The binder covers a patch of β-strand on the IPT/TIG domain of the human macrophage-stimulating protein receptor. Leucine, alanine, valine and cysteine residues make much of this surface nonpolar, and an arginine and a few neutral polar residues lie among them.

Target sequence: PVLIAVQPLFGPRAGGTCLTLEGQSLSVGTSRAVLVNGTECLLARVSEGQLLCATPPGATVASVPLSLQVGGAQVPGSWTFQYR

Starting design, a 125-residue nanobody: QVQLQESGGGLVQAGGSLRLSCTTSGFTSSIKVLSWFRQAPGEEREFVGAIFVIVGYTDYADSVKGRFTISRDNAKNTFYLQMNSLKTEDTAVYYCAARTELHDDDYDENNYDYWGQGTQVTVSS

Here is the predicted structure of the unmutated complex.
Amino acid sequence: PVLIAVQPLFGPRAGGTCLTLEGQSLSVGTSRAVLVNGTECLLARVSEGQLLCATPPGATVASVPLSLQVGGAQVPGSWTFQYR
Amino acid sequence: QVQLQESGGGLVQAGGSLRLSCTTSGFTSSIKVLSWFRQAPGEEREFVGAIFVIVGYTDYADSVKGRFTISRDNAKNTFYLQMNSLKTEDTAVYYCAARTELHDDDYDENNYDYWGQGTQVTVSS
């Protein structure tokens, strides 16, 4: 699986921002998780080229790591999300 | 289990507008995707549009894009199909349907767990 883009890269601390993850082979395997600072971004749509999820609440105004796991393995990339 | 009931169908002149409603009840927290399908006489049921309930993302069949809009009222457990610029080819029985699992981007009717009974929309010239 390949993660090409994530947008937006910012949102309110309250959460609920719809993240769009664009890529290839995002629906392979039996599991996937988008993590924002280690907390799951609630998946709303799964397709081969796109995942959508709703961001969790953030504790503080901060830039935090964002990652994608597919089949238990982290998809390469160094992404961040800014809670504002 | 989830129950779906359509309403708002009727007779409308071409170029006109109509809003369909789908009221959901039962275990509605399990719903991931709400969709509209339609079936004209002698034809197979076809996808019209969907709303992905967690994020509010909407998607539409090409034949209705720009003319039809899906929206929700969570307080009333109701979602809507606003149909504008209606054409005679939009005449069909319209069904609402619910899906409780995230499938690949596939609006295959066989992936929908619950269906309404349908409401007739007739567009006259």
């Amino acid at each position: 699986p390949v993660l090409i883009a994530v947008q937006p890269l910012f949102g309110p601390r309250a959460g609920g921002t719809c993240l769009t993850l664009e890529g290839q082979s995002l629906s392979v395997g039996t599991s996937r998780a988008v993590l924002v600072n280690g907390t799951e971004c609630l998946l709303a749509r799964v397709s081969e080229g796109q995942l959508l999820c709703a961001t969790p609440p953030g504790a503080t105004v901060a830039s935090v790591p964002l990652s994608l796991q597919v089949g238990g393995a982290q998809v390469p990339g160094s992404w961040t999300f800014q809670y504002r | 289990q989830v129950q779906l009931q359509e309403s708002g169908g009727g007779l409308v002149q071409a170029g006109g507008s109509l809003r369909l409603s789908c009221t959901t009840s039962g275990f509605t927290s399990s719903i991931k995707v709400l969709s509209w399908f339609r079936q004209a006489p002698g034809e197979e049921r076809e996808f019209v549009g969907a709303i992905f309930v967690i994020v509010g993302y909407t998607d539409y069949a090409d034949s209705v894009k720009g003319r039809f809009t899906i929206s929700r009222d969570n307080a009333k457990n109701t979602f809507y199909l606003q149909m504008n610029s209606l054409k005679t080819e939009d005449t069909a029985v319209y069904y609402c349907a619910a899906r409780t699992e995230l499938h690949d981007d596939d609006y295959d009717e066989n992936n929908y767990d619950y269906w309404g009974q349908g409401t007739q929309v007739t567009v006259s010239s």

Residues are numbered sequentially along each chain, not by an antibody convention. All structures and changes in binding described here are computational predictions, and none has been observed experimentally.

The starting design reaches the patch with two loops. In CDR2, Ile54 rests against target Leu42 and Ala44, while Val55 sits among target Cys18, Ala44, Leu52 and Ala54. Binder Phe52 and Tyr57 both lie against target Arg45, and Tyr57 also hydrogen-bonds to it and touches target Leu52. In CDR3, Leu102 covers target Leu43, Ala44 and Val46, and Asp105 forms a salt bridge with target Arg45. Each mutant is made from, and compared with, the current lead, which at first is this design.

## Mutant 1: V55I

V55I, in CDR2, makes the modelled interaction much weaker. Valine fits against target Cys18, Ala44, Leu52 and Ala54, but with isoleucine the nanobody can no longer be placed reliably. Both side chains are hydrophobic and β-branched, so the result suggests that the site has little room for even one more carbon. Valine is retained.

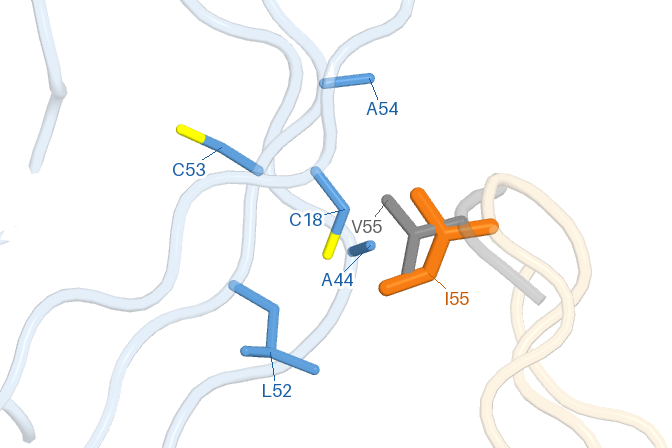
V55I beside target Cys18, Ala44, Leu52 and Ala54, with the old side chain in gray, the new one in orange and target residues in blue. Dashes in these pictures mark polar contacts in a single prediction; the text goes by what most predictions agree on, which may be fewer bonds.

## Mutant 2: V55W

With V55W at the same position, the modelled interaction again weakens sharply. No credible bound arrangement emerges to replace the valine's nonpolar contacts. Tryptophan offers more hydrophobic surface, but its rigid indole is probably too large for the space around target Ala44 and Leu52. The current lead is unchanged.

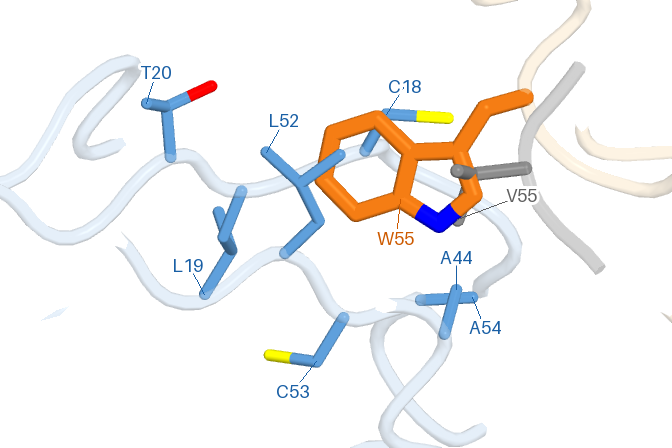
V55W with target Cys18, Thr20, Ala44, Leu52 and Ala54.

## Mutant 3: I54L+V55L+H103V

The combination I54L+V55L+H103V gives a weaker modelled interaction. In the current lead, Ile54 and Val55 of CDR2 meet the nonpolar surface around target Ala44, whereas His103 of CDR3 only grazes target Val46. The mutant's position on the target is uncertain. Leucine branches farther from the backbone than either residue it replaces, which may spoil the fit, but the effect cannot be assigned to any one substitution. None is kept.

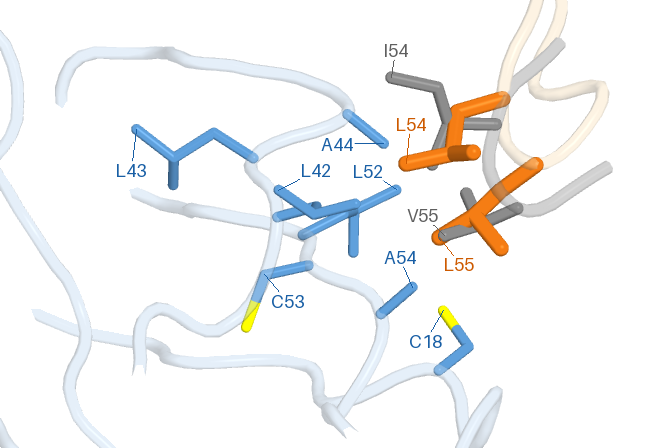
I54L+V55L near target Cys18, Leu42, Ala44, Leu52 and Ala54.

## Mutant 4: V55M

V55M causes a large loss in the strength of the modelled interaction. Methionine is unbranched and can often adapt to an irregular surface, yet it yields no dependable complex where valine nestled between target Cys18 and its neighbours. Flexibility apparently does not compensate for extra length here, and Val55 stays.

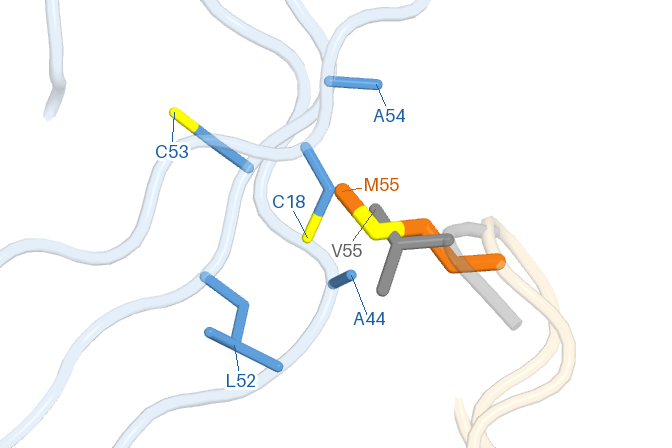
V55M among target Cys18, Ala44, Leu52, Cys53 and Ala54.

## Mutant 5: D105Y

The modelled interaction gets weaker with D105Y in CDR3. Aspartate lies against target Arg45 and pairs with its charge, whereas tyrosine contacts target Ser27 and hydrogen-bonds to its backbone. Elsewhere, binder His103 gains a hydrogen bond to target Arg32, and binder Tyr57 loses its packing against target Arg45. The new contacts seem a poor exchange for those around the arginine, and the substitution is dropped.

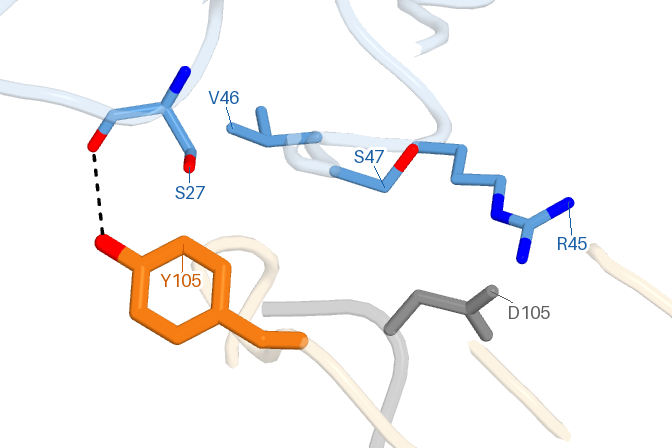
D105Y with target Ser27, Arg45, Val46 and Ser47.

## Mutant 6: I54Y

I54Y, in CDR2, leaves the modelled interaction far weaker. Isoleucine lies against target Leu42 and Ala44, while the tyrosine mutant has no trustworthy placement from which to read contacts. A long aromatic side chain with a polar tip plausibly fits this aliphatic surface badly. The current lead keeps Ile54.

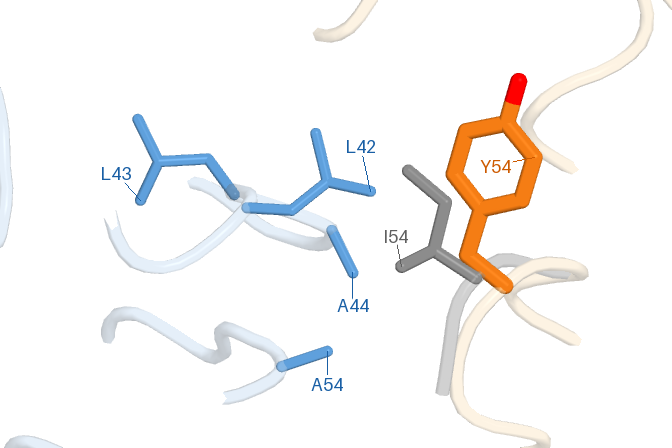
I54Y beside target Leu42, Leu43, Ala44 and Ala54.

## Mutant 7: V53L

After V53L, the strength of the modelled interaction is essentially unchanged. Neither side chain makes a persistent target contact, which may be why this CDR2 position tolerates an extra carbon. In CDR3, Leu102 gains contact with target Arg45, and Asp104 gains hydrogen bonds to target Ser27 and the backbone of target Glu48. These additions bring no clear benefit, and V53L is not carried forward.

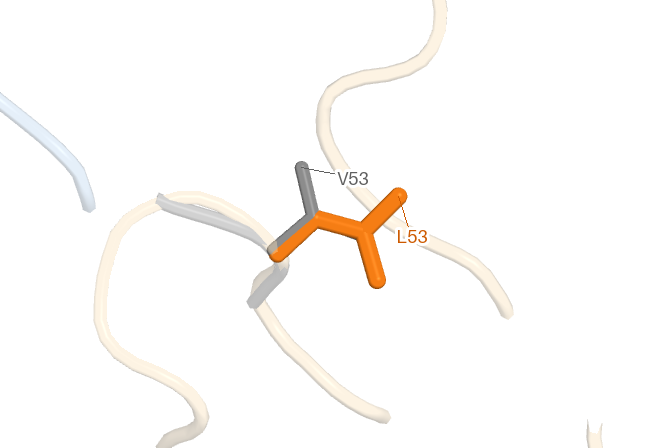
V53L, with no target residue near enough to be drawn.

## Mutant 8: I54L+Y57I+D105W

Together, I54L+Y57I+D105W greatly weaken the modelled interaction. The mutant reshapes the side chain facing target Leu42 and Ala44, and removes both the Tyr57 hydroxyl and the Asp105 carboxylate from the binder surface around target Arg45. Its bound geometry is too uncertain to interpret. Depriving the arginine of polar partners could be costly, but the individual effects cannot be separated. All three substitutions are discarded.

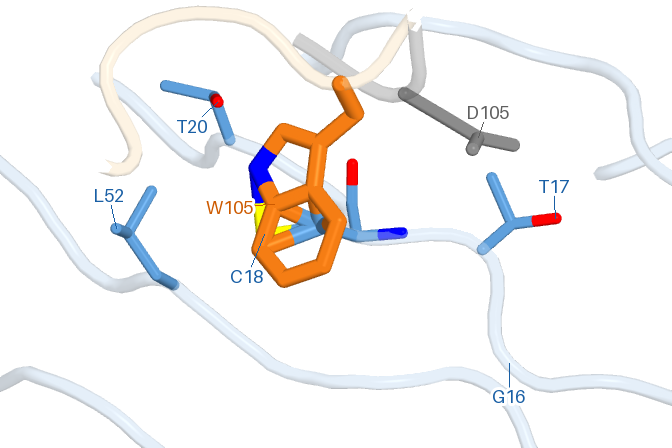
D105W, with the old binder superposed on the new pose, near target Gly16, Thr17, Cys18, Thr20 and Leu52.

## Mutant 9: H103S

H103S, in CDR3, makes the modelled interaction stronger. Serine, like histidine before it, only brushes target Val46. The differences appear elsewhere: binder Tyr107 gains a hydrogen bond to target Arg45, while binder Tyr57 stops packing against that residue. The small serine may let the loop settle differently around the arginine. This mutant becomes the current lead.

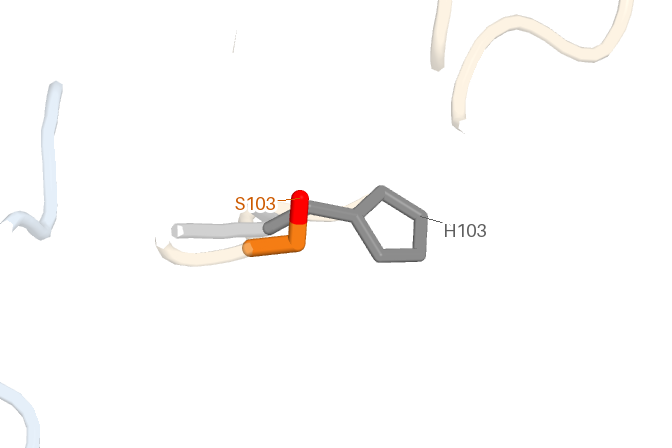
H103S, with no target residue within drawing range.

## Mutant 10: V55W with Ser103 present

Repeating V55W in the new lead makes the modelled interaction much weaker. Valine still contacts target Cys18, Ala44, Leu52 and Ala54, and tryptophan once more leaves the complex poorly defined. The change in CDR3 does not appear to relieve the restriction on size in CDR2, so valine remains.

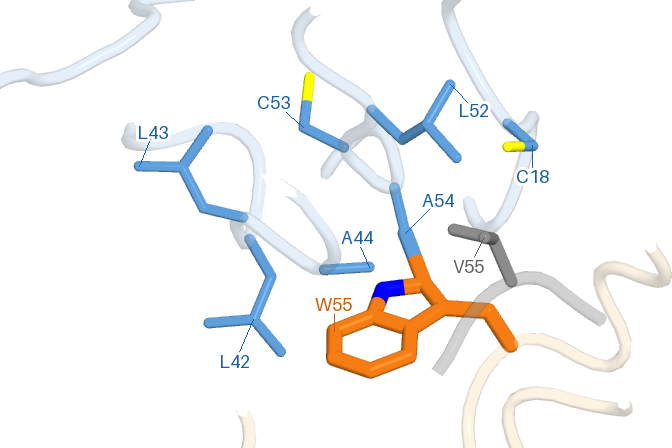
V55W with target Cys18, Leu42, Ala44, Leu52 and Ala54.

## Mutant 11: F52Q+V55W+Y57I

A far weaker modelled interaction follows from F52Q+V55W+Y57I, all in CDR2. Besides replacing the valine, this set removes the aromatic rings that lie against target Arg45 (binder Phe52) and target Leu52 (binder Tyr57). No reliable binding mode is found. V55W alone produces a large predicted loss, so the result says little about the other two substitutions. The current lead stands.

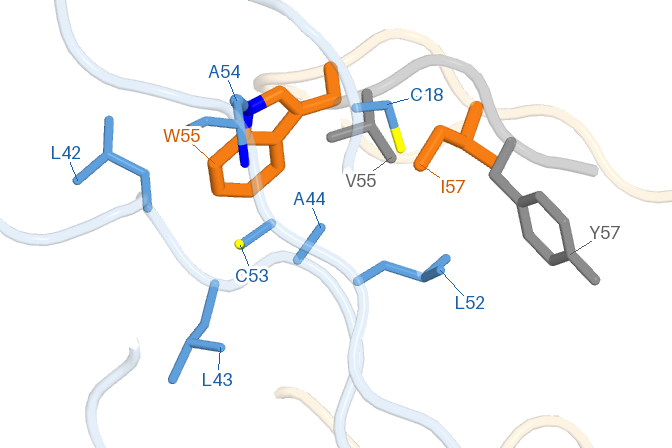
V55W+Y57I near target Cys18, Leu42, Ala44, Leu52 and Ala54.

## Mutant 12: S29D+K32H+N111D

With S29D+K32H+N111D, the modelled interaction gets slightly stronger. Positions 29 and 32 in CDR1 and 111 in CDR3 have no lasting contact with the target before or after. Even so, binder Phe52 gains contact with target Leu52, and binder Leu102 exchanges its packing against target Val46 for a hydrogen bond between their backbones. Target Arg45 gains a salt bridge to binder Asp104 and loses those to binder Asp59 and Asp106.

The substitutions make the nanobody more negative, which might suit a site containing an arginine, or they may shift the loops. No single one can be credited with the small gain, and all three pass into the current lead.

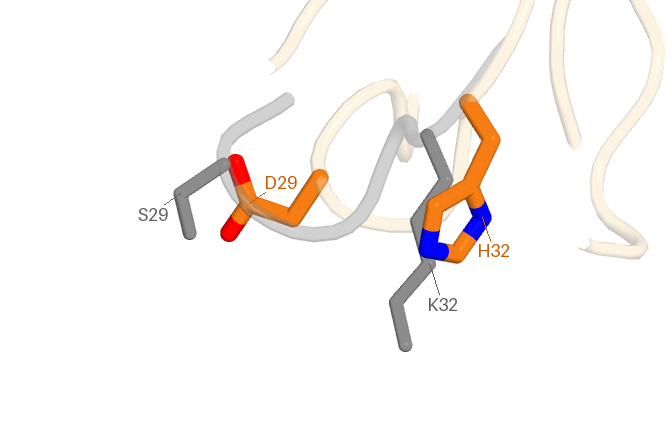
S29D+K32H, with no target residue close enough to show.

## Mutant 13: R99S

R99S, in CDR3, strengthens the modelled interaction. Neither arginine nor serine consistently touches the target, and the only contact change is that binder Val55 no longer meets target Cys53. The contacts therefore do not explain the gain. Removing a bulky cation could ease the loop's conformation or reduce repulsion from target Arg45, though both ideas are conjecture. Ser99 is carried forward.

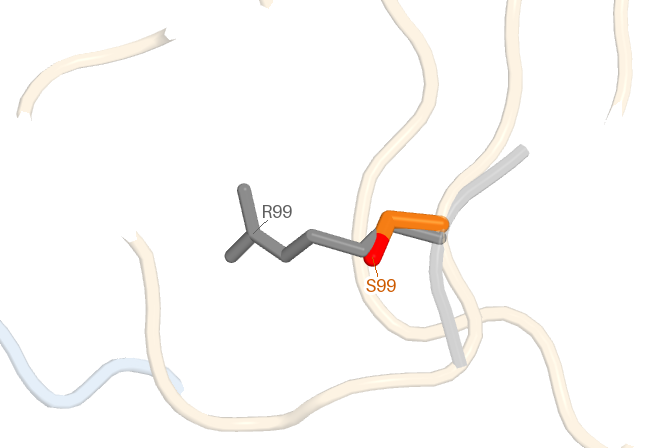
R99S, with no target residue near enough to appear.

## Mutant 14: D104I

D104I, also in CDR3, yields a weaker modelled interaction. Isoleucine preserves the main-chain hydrogen bond with target Val46, but the salt bridge to target Arg45 gives way to a hydrogen bond from the binder's backbone. Binder Asp105 gains a backbone hydrogen bond to the same arginine and contact with target Ser47, and binder Val55 regains target Cys53. Meanwhile, binder Tyr57 and Tyr107 lose their packing against target Cys18 and Arg45, respectively. The charge pair and aromatic contacts are probably worth more than their replacements, and Asp104 is retained.

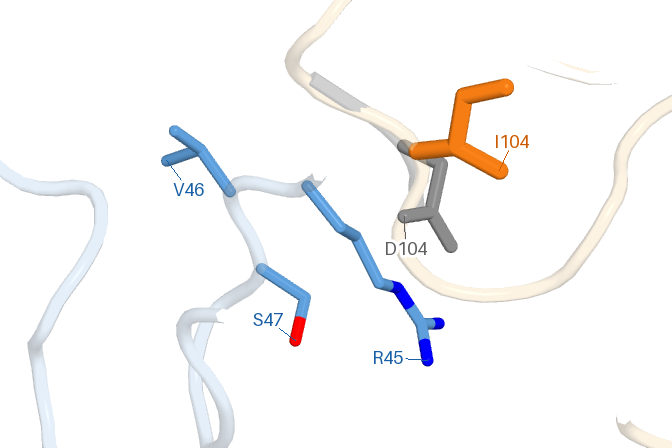
D104I beside target Arg45, Val46 and Ser47.

## The resulting design

The best design is mutant 13, which carries S29D+K32H+R99S+H103S+N111D. Its modelled interaction is much stronger than that of the starting design, and its interface is predicted with moderate confidence.

Final sequence: QVQLQESGGGLVQAGGSLRLSCTTSGFTDSIHVLSWFRQAPGEEREFVGAIFVIVGYTDYADSVKGRFTISRDNAKNTFYLQMNSLKTEDTAVYYCAASTELSDDDYDENDYDYWGQGTQVTVSS

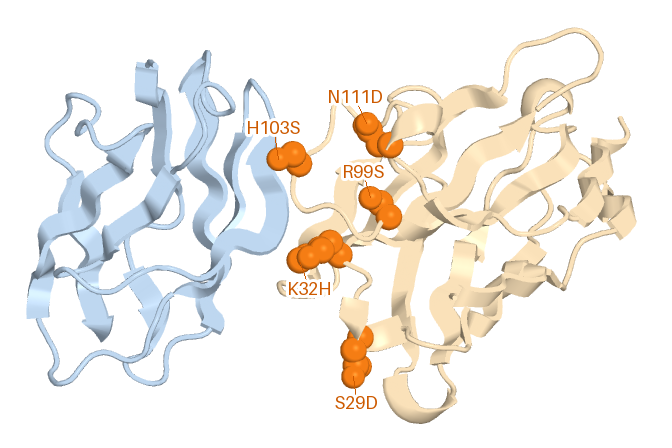
The whole final complex, with the target in pale blue, the binder in pale orange and the side chains that differ from the start as orange spheres.

## What the target asks of a binder

On the nonpolar part of the site, the predictions favor compact, β-branched side chains in CDR2: Val55 against target Cys18, Ala44, Leu52 and Ala54, and Ile54 against target Ala44. Aromatic residues flank this pair. Binder Phe52 lies on target Arg45 and Leu52, and binder Tyr57 meets target Cys18 and Leu52 while hydrogen-bonding to target Gln50. Neither ring is substituted alone, so the need for them is less certain.

Around target Arg45, the predictions favor acidic and hydrogen-bonding partners in CDR3. Asp104 supplies the final salt bridge, and Tyr107 both lies against the arginine and hydrogen-bonds to it. The aliphatic Leu102, which is never varied, spans target Leu43 to Val46, and the backbones of binder residues 102 and 104 pair with that of target Val46.

The predicted gains come from positions with little or no direct contact: serine at 99 and 103 and, slightly, S29D+K32H+N111D as a group. The changes to avoid, on these predictions, are a side chain larger than valine at binder position 55, a bulky ring such as tyrosine at 54, and a large uncharged residue in place of an aspartate paired with target Arg45.